Designing a minibinder against Vibrio mimicus arylesterase

The target is arylesterase, an ester-hydrolysing enzyme from the bacterium Vibrio mimicus.

Target sequence: SEKLLVLGDSLSAGYQMPIEKSWPSLLPDALLEHGQDVTVINGSISGDTTGNGLARLPQLLDQHTPDLVLIELGANDGLRGFPPKVITSNLSKMISLIKDSGANVVMMQIRVPPNYGKRYSDMFYDIYPKLAEHQQVQLMPFFLEHVITKPEWMMDDGLHPKPEAQPWIAEFVAQELVKHL

Starting binder, 92 residues: MRDLTEDEINQAIAQMPDEEFDAYLKEYISKLPEETRERLKNVPEEEFLDELDELGDSLLRDPDRYGMDPFEATLFVILLQFAGFDEKRFFN

In silico complex, binder last:
Amino acid sequence: SEKLLVLGDSLSAGYQMPIEKSWPSLLPDALLEHGQDVTVINGSISGDTTGNGLARLPQLLDQHTPDLVLIELGANDGLRGFPPKVITSNLSKMISLIKDSGANVVMMQIRVPPNYGKRYSDMFYDIYPKLAEHQQVQLMPFFLEHVITKPEWMMDDGLHPKPEAQPWIAEFVAQELVKHL
Amino acid sequence: MRDLTEDEINQAIAQMPDEEFDAYLKEYISKLPEETRERLKNVPEEEFLDELDELGDSLLRDPDRYGMDPFEATLFVILLQFAGFDEKRFFN
């Protein structure tokens, strides 16, 4: 079967829920319903920035030898106001490392709330499509933009989906991934 | 700002209104030697961001060359890290 490494943050790490309820844990069954036999390795850590993910990536690639990596990082960088150039550099290095290992890469677009204003939010959002085009990698839409419209699916912090949303997220991600498998 | 952590400086610049950001960036660019400004003005657009990286490295390595103390150099580097292609116009 194919091996998928999910490299993400709290949105993928099962934040404040049993890990078996998290969407990456549900993803193998969702993918199987689409005819894809995929083993999912969840390398996500709550709070991780793109820099944290980059630092861990070589060991994860060596240990797991995945066929595909899904990057879900940047939200914590954006919430902390990190310079867009630093975020872009980290993501670009991750993409290069993944390609050099022989794996395919899909990058999830991230959007941050407009806490820092329109200038920062627009620069941040634009990182992902520009980088995907430049390095010729597939871009997946941000699932949170579909979830935040359903208040009953969001935790009180307004940032993290509840366990009740995880099956929908798993199906969303599965649908997007089969386009690239 | 001199007592702020790098994270606090990043956040201050991230939330800075466009007019204020442009003013700060222009002020620091004006402190560069004329030959440095001219070089960045004339560099091809596809090389501009790489040239900004090289400038940033030089600023951190030798702030005195640019008439700056280490804090000023660090602040300028962070401002440059928030700049994109549009800000090339400020090196006139």

The site on the target combines helix residues Arg80, Pro84, Lys85, Val86, Arg119, Tyr120, Met123 and Lys130 with loop residues Gly81, Phe82, Pro83 and Tyr116. It offers positive charges alongside aromatic and proline rings. Every structure and binding outcome here is computed rather than measured.

Each round makes several swaps in the binder and is compared with the parent sequence, the best design up to that point.

Round 1. Problem: Could swapping aspartate 7 to glutamate, glutamine 15 to glycine and alanine 83 to methionine give the binder a tighter hold on the target? Solution: No, the predicted hold stays similar. Either acid at position 7, in binder helix 1, forms a salt bridge with target Arg80. Gly15 gives up most of glutamine's contact with target Tyr116, while Met83, in a binder loop, just reaches target Met123. Binder Asp86 also gains a salt bridge with target Lys130. Small gains and losses may cancel, and the starting design remains the parent sequence.

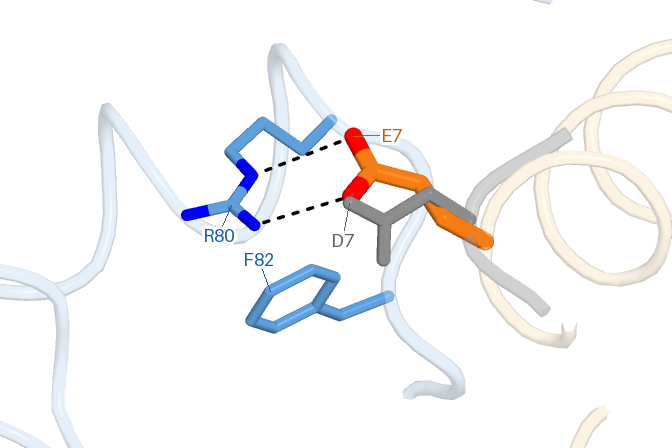
Aspartate 7 to glutamate beside target Arg80 and Phe82, with the old side chain gray, the new one orange and target residues blue. In every panel, a dashed line is a polar contact in that particular model; the text follows the consensus of the predictions, so the two can differ.

Round 2. Problem: Is binding gained or reduced with aspartate 7 to lysine, glutamine 11 to serine and phenylalanine 82 to tyrosine? Solution: Greatly reduced, by prediction. The binder cannot be placed reliably, so only the old contacts offer clues. Lys7 puts a positive charge where an acid pairs with target Arg80, and Ser11 may be too short to keep glutamine's hydrogen bond to that arginine's backbone. Tyr82 adds a hydroxyl where binder helix 5 meets target Pro83, Pro84 and Tyr120. Any could be responsible, and none is kept.

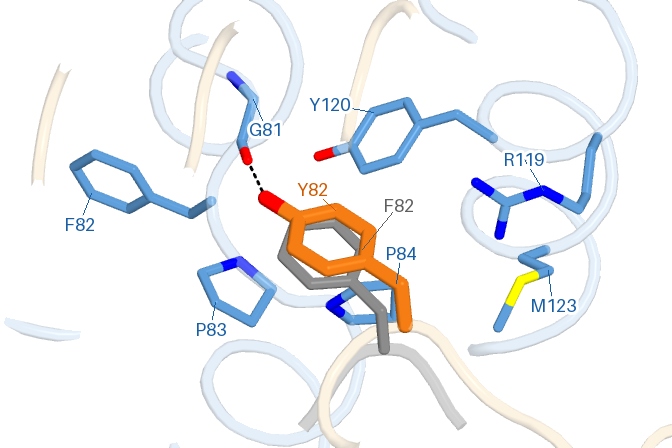
Binder phenylalanine 82 to tyrosine, with target Pro83, Pro84 and Tyr120.

Round 3. Problem: Say whether swapping asparagine 10 to threonine, glutamine 11 to tryptophan and methionine 16 to aspartate raises binding. Solution: It doesn't; it lowers predicted binding sharply. In the parent sequence, Asn10 rests against target Pro83, Gln11 against target Tyr116, and the loop residue Met16 grazes target Arg119. The new arrangement is uncertain, but a branched threonine or bulky tryptophan may disturb the seating of helix 1. The swaps are dropped.

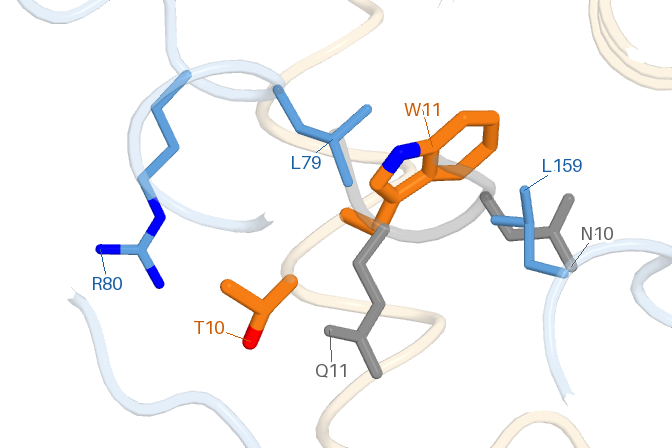
Glutamine 11 to tryptophan and asparagine 10 to threonine, with the old binder laid onto the new pose and target Leu79, Arg80 and Leu159 drawn.

Round 4. Problem: Could glutamine 11 to phenylalanine, alanine 14 to lysine and phenylalanine 82 to valine tighten the hold? Solution: No, a far looser hold is predicted, with no dependable binding geometry. Binder Ala14 sits against target Tyr116 and Tyr120, where a long, charged lysine may not fit. Phe11 cannot make glutamine's side-chain hydrogen bond, and Val82 offers the target prolines less surface than a ring. These effects cannot be separated, and the parent sequence stands.

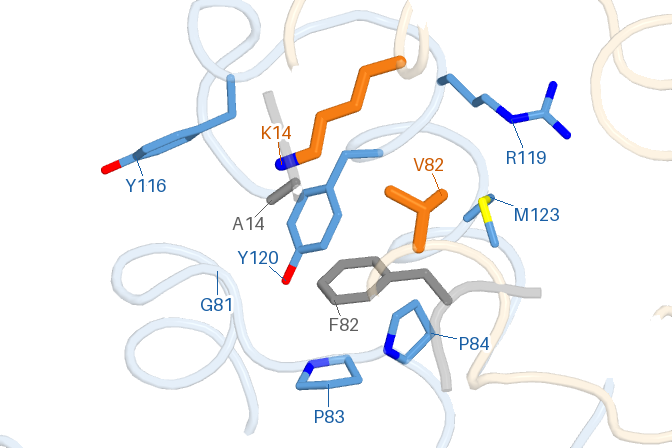
Binder phenylalanine 82 to valine and alanine 14 to lysine, with target Pro83, Pro84, Tyr116 and Tyr120.

Round 5. Problem: Is binding gained or reduced with aspartate 7 to glutamate, phenylalanine 82 to histidine and alanine 83 to methionine? Solution: Gained, in the prediction. Glu7 keeps the bridge to target Arg80, Met83 brushes target Met123, and His82 takes over phenylalanine's contacts with target Pro83, Pro84 and Tyr120. Binder Met16 gains a backbone hydrogen bond with target Arg119, and binder Phe85 meets target Thr88. The swaps at 7 and 83 also appear in round 1, which suggests that histidine's smaller, more polar ring helps, although Gly15 in that round clouds the comparison. All three swaps enter the parent sequence.

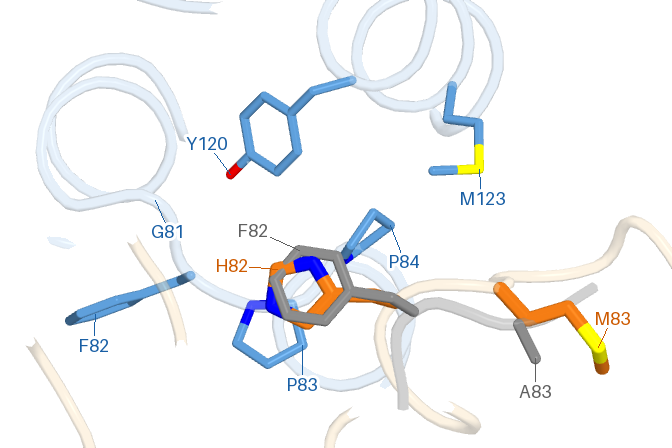
Binder phenylalanine 82 to histidine and alanine 83 to methionine, with target Pro83, Pro84, Tyr120 and Met123.

Round 6. Problem: Say whether swapping asparagine 10 to glutamine, alanine 14 to methionine and glutamine 81 to methionine raises binding. Solution: It doesn't; computed binding falls steeply, and the binder's placement becomes uncertain. In the parent sequence, Gln81 of helix 5 lies against target Pro83 and Val86 and shares a backbone hydrogen bond with target Lys85. Methionine could in principle keep that bond, so crowding by the longer side chains at 10 and 14 is a plausible, unproven cause. Nothing carries forward.

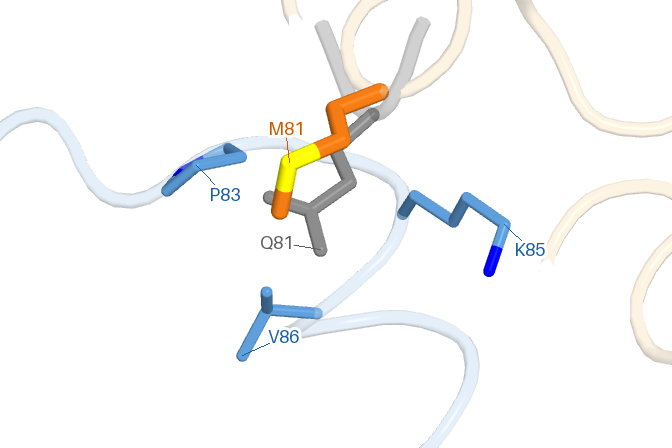
Glutamine 81 to methionine, with target Pro83, Lys85 and Val86.

Round 7. Problem: Could asparagine 10 to isoleucine and histidine 82 to phenylalanine give a tighter hold? Solution: No, the modelled hold is much looser. Ile10 still meets target Pro83, and binder Phe82 touches the same rings as histidine, so the direct contacts explain little. Elsewhere, binder Ile13 and Met16 lose their backbone hydrogen bonds with target Arg119, which may reflect a shift of helix 1. The parent sequence is retained.

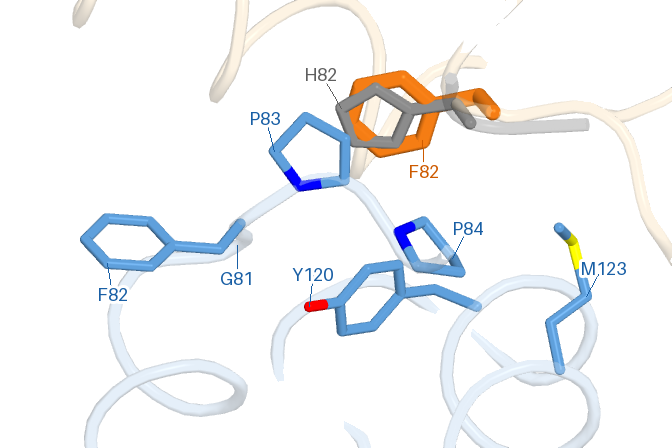
Binder histidine 82 to phenylalanine, with target Pro83, Pro84 and Tyr120.

Round 8. Problem: Is binding gained or reduced with asparagine 10 to serine, glutamine 11 to arginine and glutamine 15 to glycine? Solution: A gain is predicted. Ser10 keeps the contact with target Pro83 and adds a hydrogen bond to the backbone of target Gly81. Gln11 only skims the target in the parent sequence, whereas the longer Arg11 lies against target Arg80 and Tyr116, perhaps making up for the tyrosine contact that Gly15 largely surrenders. Binder Glu7 also reaches target Phe82. Helix 1 seems better seated, though no single swap can claim the credit, and all three are kept.

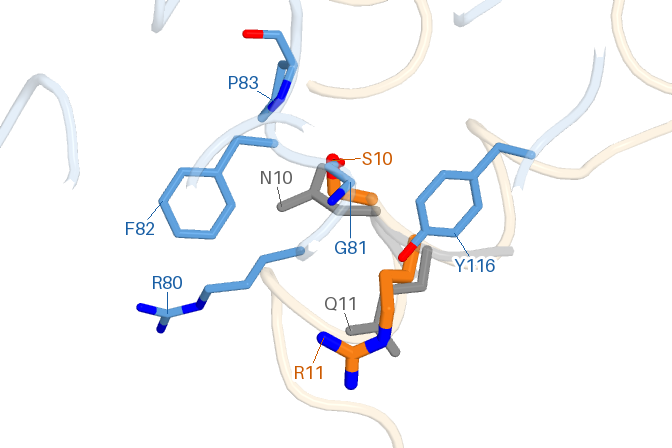
Glutamine 11 to arginine and asparagine 10 to serine, with target Arg80, Gly81, Pro83 and Tyr116.

Round 9. Problem: Say whether swapping methionine 16 to glutamate and phenylalanine 85 to tryptophan raises binding. Solution: It doesn't; expected binding is far lower, and no trustworthy complex emerges. In the parent sequence, Met16 has a backbone hydrogen bond with target Arg119, and Phe85 of helix 6 lightly touches target Lys130. These contacts do not explain so large a loss, although the added charge or bulk might disturb the binder's own fold. Both swaps are discarded.

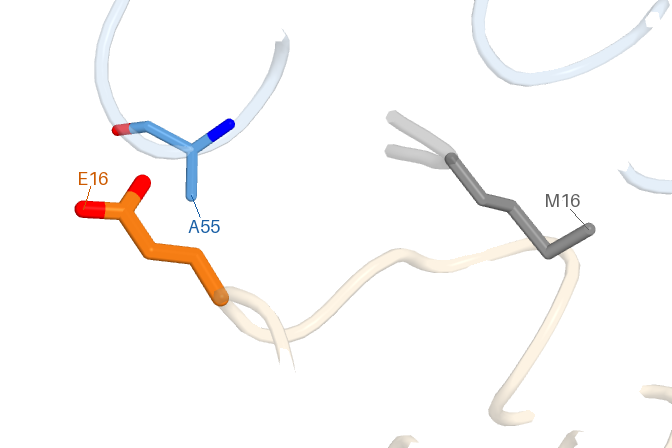
Methionine 16 to glutamate, with the old binder laid onto the new pose and target Ala55 drawn.

Round 10. Problem: Could glutamate 7 to tyrosine and glycine 15 to asparagine strengthen the binder's hold? Solution: No, the predicted hold is far looser. Tyr7 lies against target Arg80 and Phe82 but cannot replace glutamate's salt bridge. Asn15 settles against target Tyr116, while binder Arg11 trades its packing there for a hydrogen bond. Binder Arg89 also comes close to the like charge of target Arg119. Poorer charge matching may explain the loss, and the parent sequence stays.

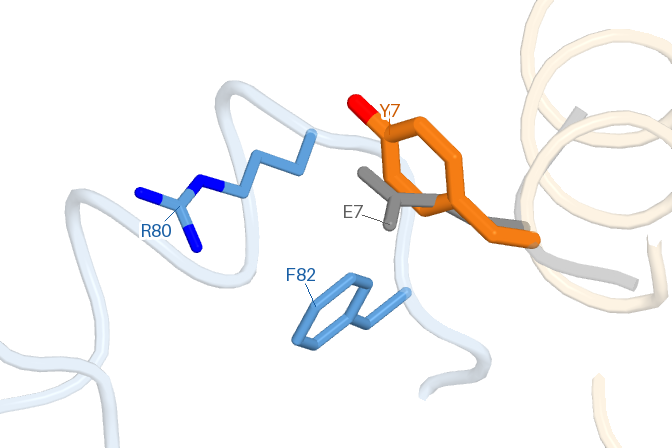
Glutamate 7 to tyrosine, with target Arg80 and Phe82.

Round 11. Problem: Is binding gained or reduced with methionine 16 to isoleucine, glycine 84 to valine and glutamate 87 to tyrosine? Solution: Reduced, as modelled. Ile16 keeps the backbone bond with target Arg119, and position 87 has no lasting contact before or after. In a binder loop, Val84 presses against target Pro84, Lys85 and Met123, where glycine only grazes the methionine. However, binder Asp18 loses its salt bridge with target Arg119, and binder Arg11 its packing against target Tyr116. Those losses may outweigh the added surface, and the swaps are not kept.

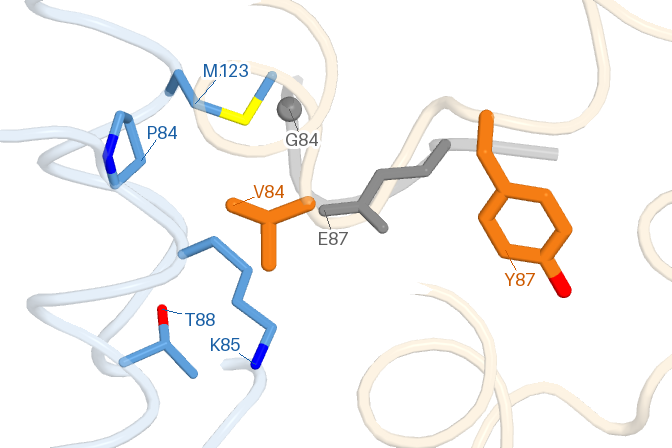
Glycine 84 to valine and glutamate 87 to tyrosine, with the old binder laid onto the new pose and target Pro84, Lys85, Thr88 and Met123 drawn.

Round 12. Problem: Say whether swapping glutamate 46 to serine and phenylalanine 85 to aspartate raises binding. Solution: It does, according to the prediction. Asp85 turns a glancing contact with target Lys130 into a salt bridge. Binder His82 gains a backbone hydrogen bond with target Arg119 as binder Met16 loses its own. Position 46, in helix 4, makes no lasting contact either way, so the new charge pair is the likelier cause, though it is not tested alone. Both swaps join the parent sequence.

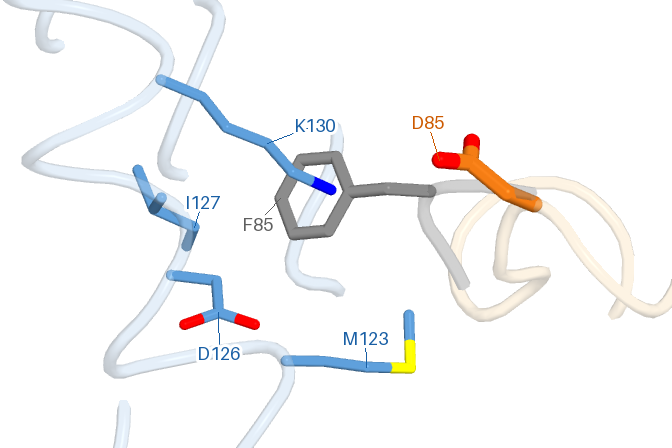
Phenylalanine 85 to aspartate, with target Met123, Asp126, Ile127 and Lys130.

Round 13. Problem: Could alanine 12 to arginine, isoleucine 29 to serine and glutamate 51 to alanine give a tighter hold? Solution: No, the computed hold stays similar. These positions, in binder helices 1, 2 and 4, do not engage the target consistently with either side chain. Indirect changes appear to balance: binder Asp18 loses its bridge to target Arg119, for example, while binder Met83 gains a backbone hydrogen bond with target Lys85. The parent sequence is unchanged.

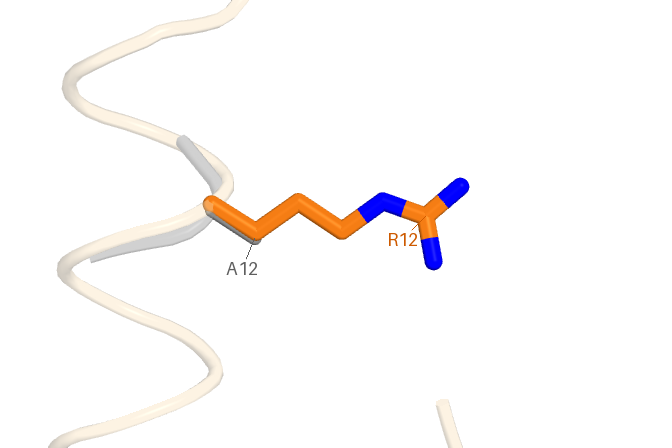
Alanine 12 to arginine, with no target residue near enough to be drawn.

Round 14. Problem: Is binding gained or reduced with glutamate 7 to methionine, alanine 14 to methionine and histidine 82 to phenylalanine? Solution: Predicted binding is greatly reduced. Met7 touches target Arg80 and Phe82 but forfeits the salt bridge. Positions 14 and 82 keep their partners, yet binder Ser10, Arg11 and Ile13 lose contacts with target Pro83, Tyr116 and Arg119, respectively. The larger Met14 may displace helix 1, though the other swaps could matter as much. None is adopted.

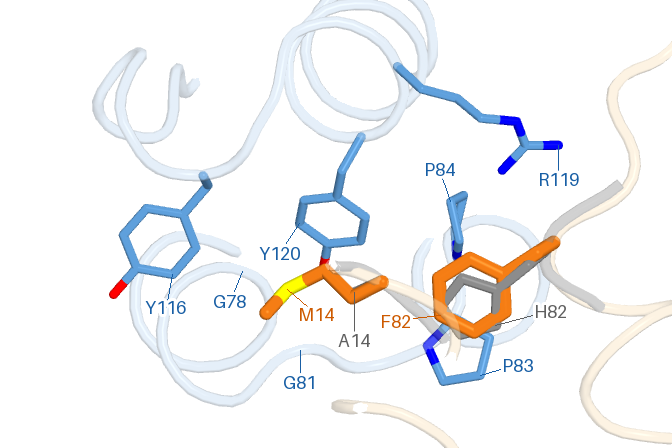
Binder histidine 82 to phenylalanine and alanine 14 to methionine, with target Gly81, Pro83, Pro84, Tyr116, Arg119 and Tyr120.

Round 15. Problem: Say whether swapping serine 10 to valine and glutamate 87 to serine raises binding. Solution: It doesn't; modelled binding drops a long way. Lacking a hydroxyl, Val10 loses the hydrogen bond to target Gly81 and only skims target Arg80 through Pro83. Binder Glu7 also loses its contact with target Phe82. Ser87 gives up just a faint contact with target Arg119, so position 10 seems the likelier cause, although removing an acid near that arginine may contribute. The parent sequence stands.

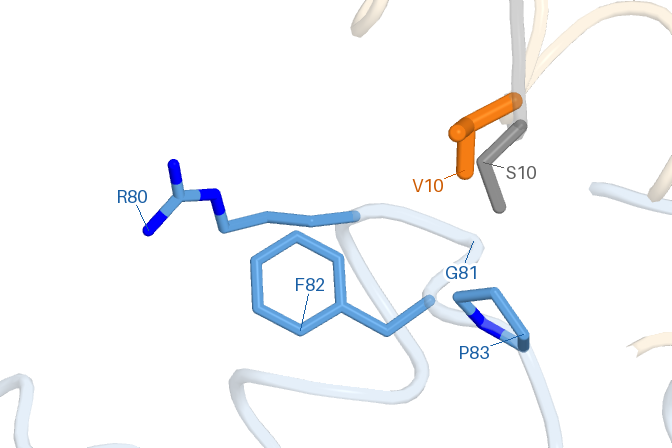
Serine 10 to valine, with target Arg80, Gly81, Phe82 and Pro83.

The best design comes from round 12 and carries the swaps of rounds 5, 8 and 12. Its interface is modelled with confidence, and it is predicted to bind far better than the start.

Final sequence: MRDLTEEEISRAIAGMPDEEFDAYLKEYISKLPEETRERLKNVPESEFLDELDELGDSLLRDPDRYGMDPFEATLFVILLQHMGDDEKRFFN

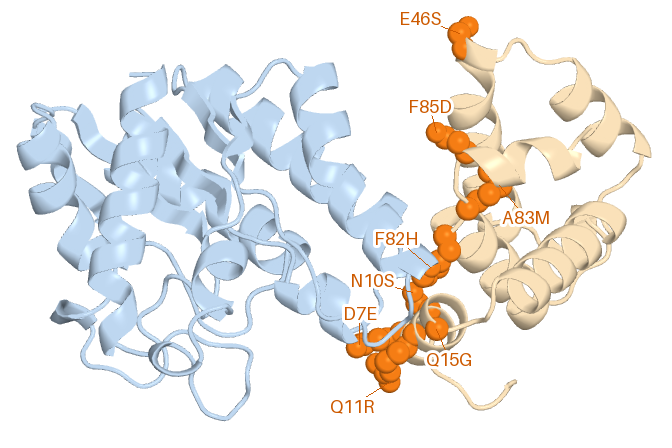
The whole final complex, with the target pale blue, the binder pale orange and side chains that differ from the start as orange spheres.

For this target, the predictions favor acids facing its positive charges: binder Glu7, Asp18, Asp53 and Asp85 pair with target Arg80, Arg119, Lys85 and Lys130, respectively. Along binder helix 1, they favor a small hydrogen-bonding Ser10 at target Gly81, a long Arg11 against target Arg80 and Tyr116, and a compact Ala14 against the target tyrosines. Binder Ile13 and Phe21 add contacts with target Arg119. In helix 5, they favor Gln81 beside target Pro83 and Lys85, and the small polar ring of His82 against target Pro83, Pro84 and Tyr120.

Because the swaps come in groups, these preferences are inferences. The predictions argue against removing the acid at binder position 7, putting branched or longer side chains at 10, enlarging 14, placing an acid at 16 or replacing His82. They also suggest that extra nonpolar contact is of little use when it costs the charge pairs and close fit already in place.